The target is a DUF4390 domain-containing protein from Spirosoma.

Target sequence: MPTFNLQRFFLVQFLILSTIGHVLAQQTPDVRQVRWGFSPKQVKEAESSKLTSKKTEKLVYARVPLINRTVGLEYTFNGDSLLSASYYYYMTAAITQADVMAARTELDSLLQEKYGPGKTAKVGEILNKVWLTPRTQISLSLGNVDRGWSLELVYLCRVYPGQPANAGWKPRKDIPDL

Starting binder sequence: MLSKEERIDIILKIYDDGDSSSGDSPRFRYRRLFFLIFVPIAEDNGIDIEDEELVKKFFKEFQKIF

All structures and outcomes here are computed predictions, untested by experiment.

Problem: What does L36→I, in the binder's second helix, do to the starting design?

Solution: The design is predicted to bind worse. L36 only grazes target Q137 and S139, while I36 makes a backbone hydrogen bond to Q137, and binder S22 gains one to target R147. These gains do not explain the decline, though isoleucine's branching near the backbone may suit this helical site poorly.

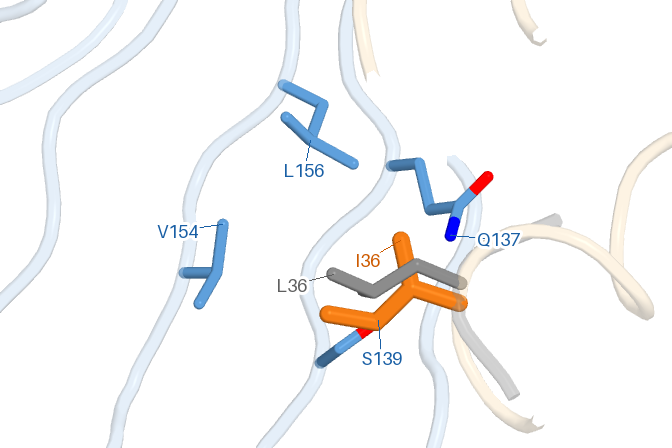
L36→I is shown near Q137 and S139, with the old side chain gray, the new one orange and target residues blue. Throughout, dashed lines are the polar contacts of just the one model drawn; the text counts only contacts that most of the models share.

Problem: How does I14→V, in the first helix, compare with the parent sequence, the best design so far?

Solution: It is predicted to bind better and joins the parent sequence. Valine keeps the backbone hydrogen bond to target K58 and the contact with T76, but gives up S84 and L156. Binder S25 also reaches target D146. A smaller side chain may let the helix settle more comfortably against these strands.

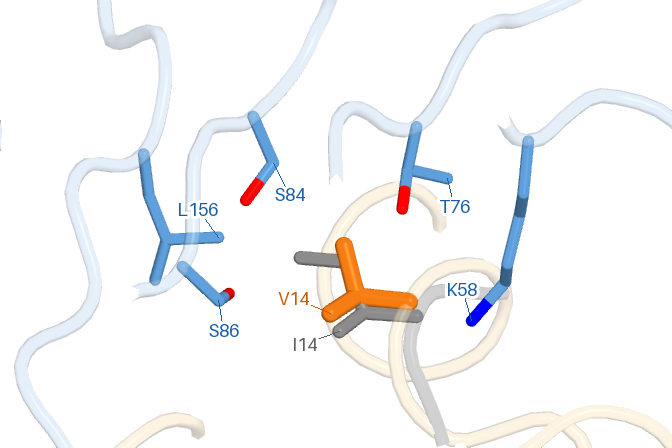
I14→V is shown with target K58, T76, S84 and L156.

Problem: What happens with I10→Y in the first helix, plus D19→Y and G23→W in the following loop?

Solution: Predicted binding is worse. Y10 adds target N78 to its L83 contact, Y19 trades K55 and K58 for V60 and E74, and W23 lies against Y88 and Y90. However, binder S21 loses its hydrogen bond to target E74 and its contact with Y88. The new rings may displace the loop, but no substitution can be blamed individually.

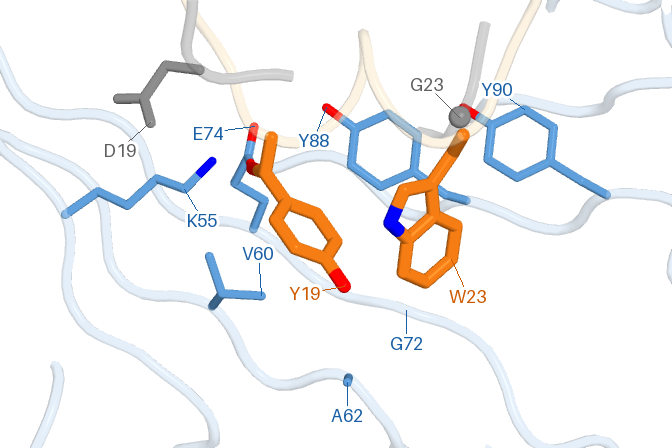
D19→Y and G23→W are shown near target V60, E74, Y88 and Y90, with the old binder overlaid on the new pose.

Problem: What is the effect of F28→W in the second helix?

Solution: The design is predicted to bind about as well, so the parent sequence stays. Both rings touch target I126, G143 and V145, and tryptophan exchanges N144 for S141, L142 and S150. The patch seems to accommodate a larger ring without rewarding it.

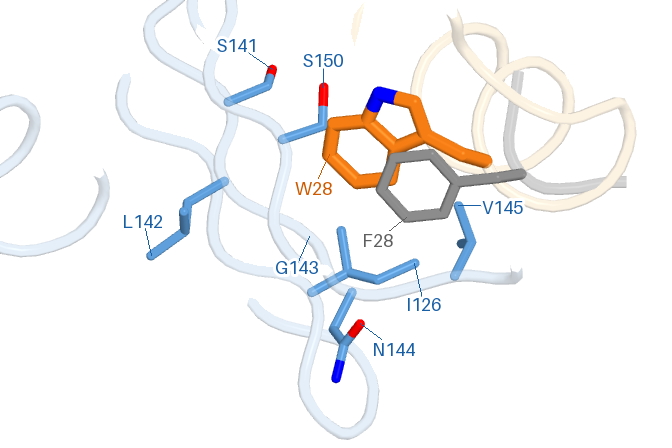
F28→W is shown with target I126, S141, G143 and V145.

Problem: How does the binder fare with K13→R in the first helix, F34→V in the second and E50→R in a later loop?

Solution: It is predicted to bind far worse. In the parent sequence, K13 forms a salt bridge with target E57, F34 brushes V123, and E50 contacts K119 and hydrogen-bonds to the T120 backbone. The new design has no reliable pose to inspect. Repulsion between R50 and target K119 is one possible cause.

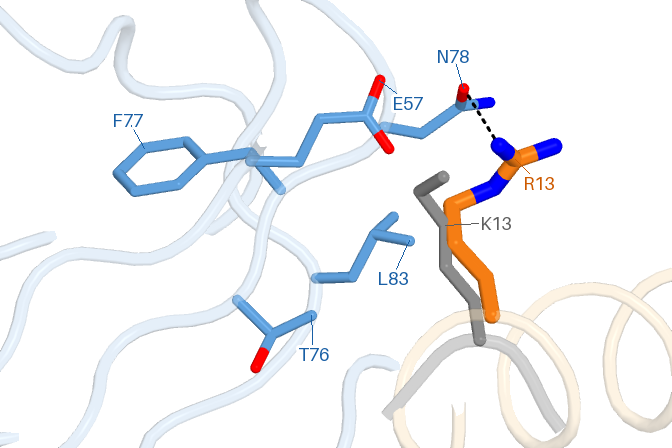
K13→R is shown with target E57 and N78.

Problem: What follows from Y15→T in the first helix, with F35→M and E43→D in the second?

Solution: This combination is predicted to bind worse. T15 loses tyrosine's hydrogen bond to target E152, and M35 keeps A121, V123 and N128 but lets go of K122 and I126. D43 preserves the salt bridge to target R158. Lost aromatic reach at binder positions 15 and 35 is a plausible cost.

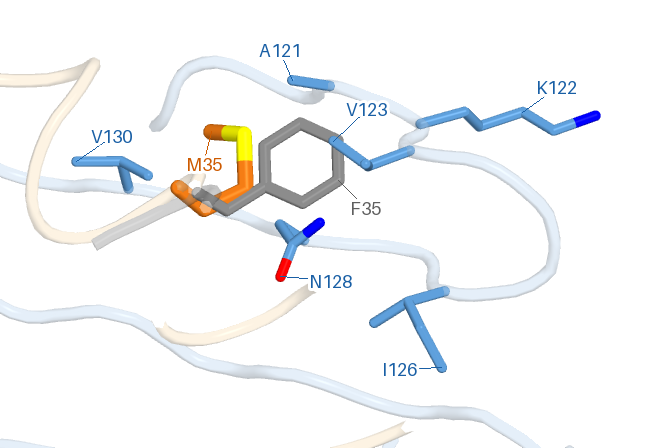
F35→M is shown with target A121, V123, I126 and N128.

Problem: What does I49→M do in the loop after the second helix?

Solution: The design is predicted to bind far worse. I49 rests against target K119 and V130, whereas the methionine variant cannot be placed with confidence. A compact, branched side chain may steady this loop better than a flexible one.

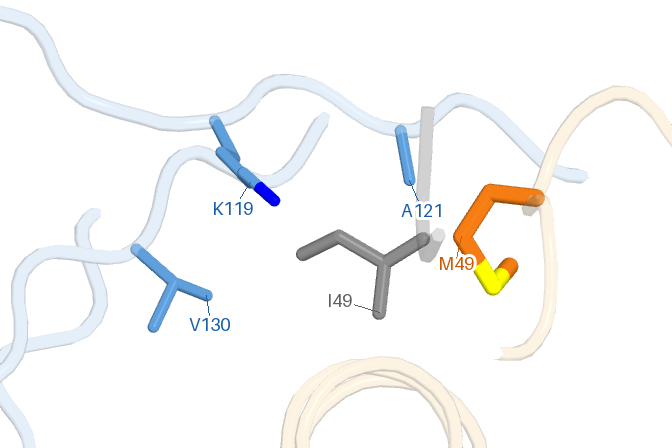
I49→M is shown with target K119, A121 and V130.

Problem: What if F28→W is paired with E6→L in the first helix?

Solution: Predicted binding is essentially unchanged, and the parent sequence is retained. L6 sits against target Y160, which E6 only skims, and W28 again spreads onto S141, L142 and S150. Binder Y15 loses its hydrogen bond to target E152, so gains and losses may cancel.

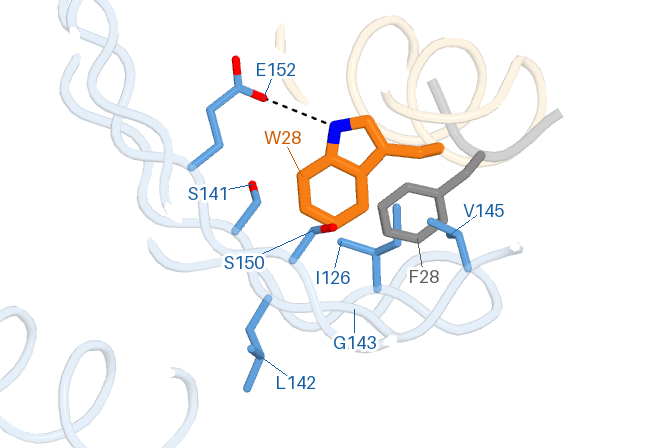
F28→W is shown with target I126, S141, L142 and S150.

Problem: How do R7→Q in the first helix and S25→H in the following loop compare?

Solution: The design is predicted to bind about the same, and neither substitution is kept. Q7 removes a positive charge near target R158 but loses the hydrogen bond to Q137. H25 gives up serine's contact with target D146. Relief of repulsion may offset these losses.

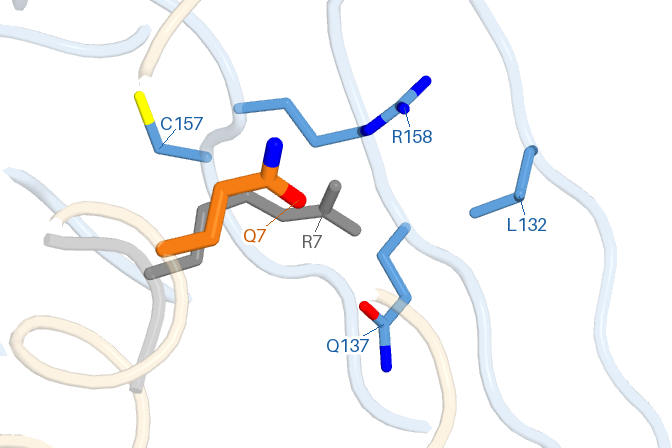
R7→Q is shown with target Q137 and R158.

Problem: What comes of M1→F at the binder's tip, S20→I in the loop and L36→M in the second helix?

Solution: Together they are predicted to bind worse. M1 lies against target R158, which F1 merely grazes, and I20 finds no stable partner. M36 still touches target L156 but lacks the backbone hydrogen bond to Q137 that L36 makes in the current parent sequence. Any of the three could contribute.

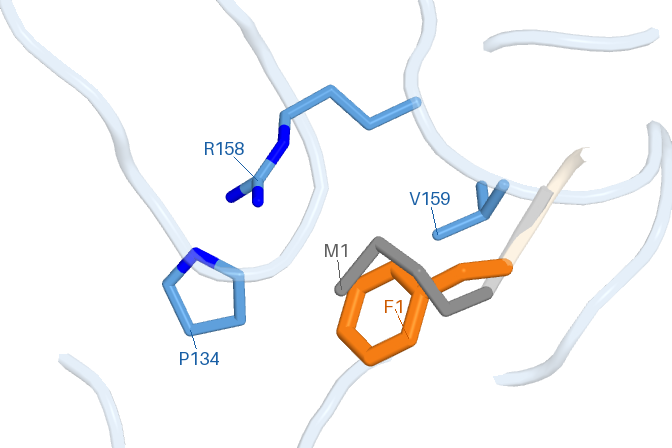
M1→F is shown with target P134, R158 and V159.

Problem: What results from the loop substitutions L2→F and D24→S?

Solution: The design is predicted to bind better and becomes the parent sequence. F2 keeps target V159 and Y160 and adds P161, but loses C157 and the backbone hydrogen bond with R158. S24 removes a negative charge near target E152 and makes a backbone hydrogen bond to R147. Reduced repulsion is a reasonable explanation, although neither substitution is tested alone.

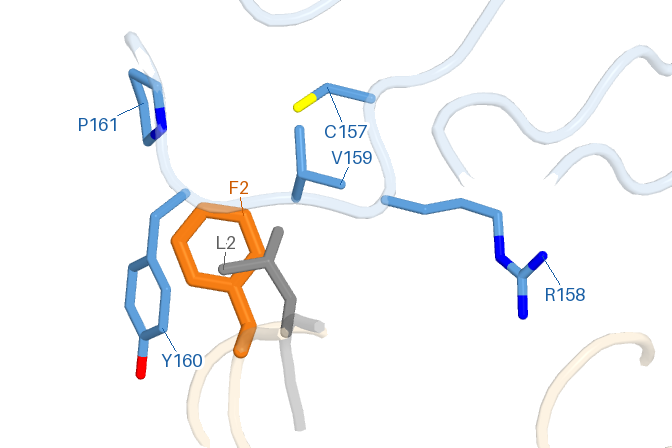
L2→F is shown with target R158, V159, Y160 and P161.

Problem: What does S25→A do in the loop before the second helix?

Solution: It is predicted to bind far worse. S25 now hydrogen-bonds to the target V145 backbone and touches D146 and R147, while alanine holds none of these. The hydroxyl probably helps secure the loop. The earlier histidine was tolerated, but it came with another substitution and in a parent sequence lacking this bond.

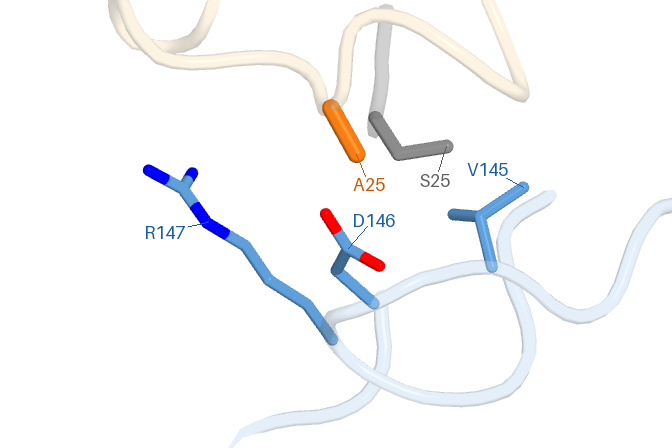
S25→A is shown with target V145, D146 and R147.

Problem: What happens when F2→L is combined with R31→N and L36→N in the second helix?

Solution: The design is predicted to bind better, and all three substitutions carry forward. L2 restores the backbone pairing with target R158. N31 keeps target V123 and I126 and adds a hydrogen bond to the V123 backbone. N36 gives up target V154 but keeps L156 and adds hydrogen bonds to Q137 and S139. Short amides seem well matched to these polar groups, though the credit cannot be divided.

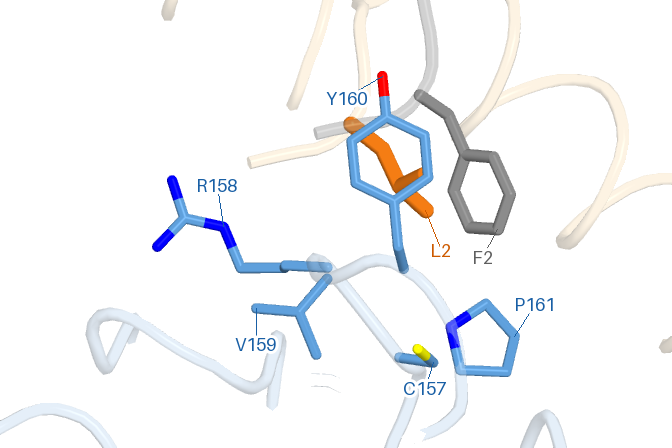
F2→L is shown with target R158, V159 and Y160.

Problem: How does M1→N affect the binder's tip?

Solution: Predicted binding gets worse. Methionine lies along target R158, while asparagine only brushes Y160 and Q163. As with phenylalanine earlier, the R158 contact weakens, suggesting that a slender, nonpolar chain fits best beside the arginine.

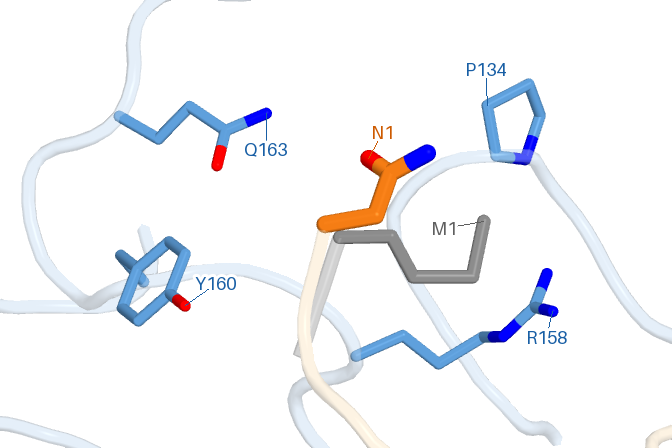
M1→N is shown with target R158, Y160 and Q163.

Problem: What is the outcome of Y15→W in the first helix, with R32→M and F34→Y in the second?

Solution: The design is predicted to bind far worse. W15 makes firmer contact with target V154, and Y34 still touches V123. M32 keeps target S141 but cannot form arginine's salt bridge with E152, and binder N31 loses its hydrogen bond to target V123. The missing salt bridge is a likely contributor, though it is not isolated.

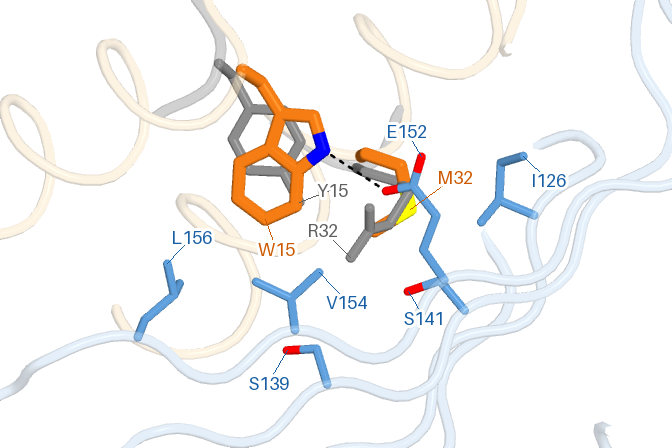
R32→M and Y15→W are shown with target S141, E152 and V154.

Problem: What do S24→Y in the loop and F35→Q and N36→T in the second helix produce?

Solution: The result is predicted to bind far worse. Y24 touches target E152 but loses the backbone hydrogen bond to R147. Q35 hydrogen-bonds to the target I126 backbone while abandoning A121, V130 and S139. T36 retains only its backbone bond to target Q137. Losing both aromatic packing and asparagine's hydrogen bonds probably loosens this helix.

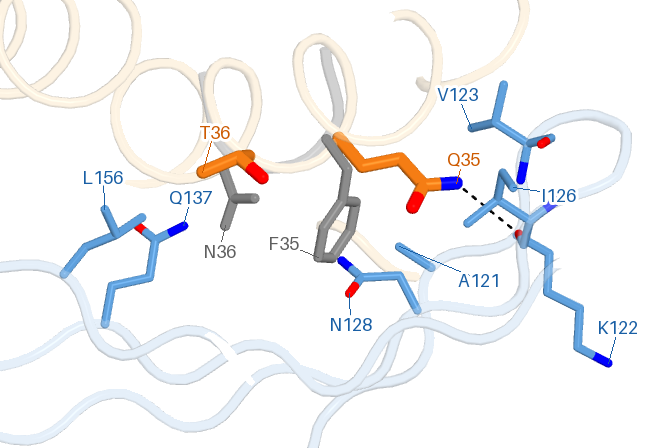
F35→Q and N36→T are shown with target A121, I126, N128 and Q137.

The best design carries I14→V, D24→S, R31→N and L36→N. It has a confidently modelled interface and is predicted to bind far better than the start.

Final binder sequence: MLSKEERIDIILKVYDDGDSSSGSSPRFRYNRLFFNIFVPIAEDNGIDIEDEELVKKFFKEFQKIF

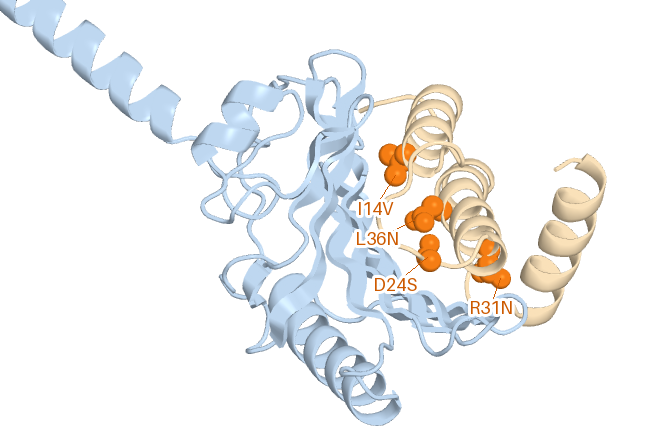
The final complex is shown with the target pale blue, the binder pale orange and the changed side chains as orange spheres.

The predictions favor a second helix that mixes aromatic packing and polar bonds across the target's strands. Binder position 28 takes phenylalanine or tryptophan near target I126, and F35 covers target A121 and V130. Binder R32 pairs with target E152, while N31 and N36 bond to target V123, Q137 and S139. Apart from position 28, these preferences rest on combined substitutions.

Around that helix, the predictions favor binder M1 and L2 beside target R158, a small valine at 14 near target T76, serines at 24 and 25 against the target's V145 to R147 loop, and isoleucine at 49. They disfavor asparagine at binder position 1, alanine at 25, isoleucine at 36 and methionine at 49. More tentatively, they argue against bulky rings at binder positions 19, 23 and 24, and against negative charge beside target E152.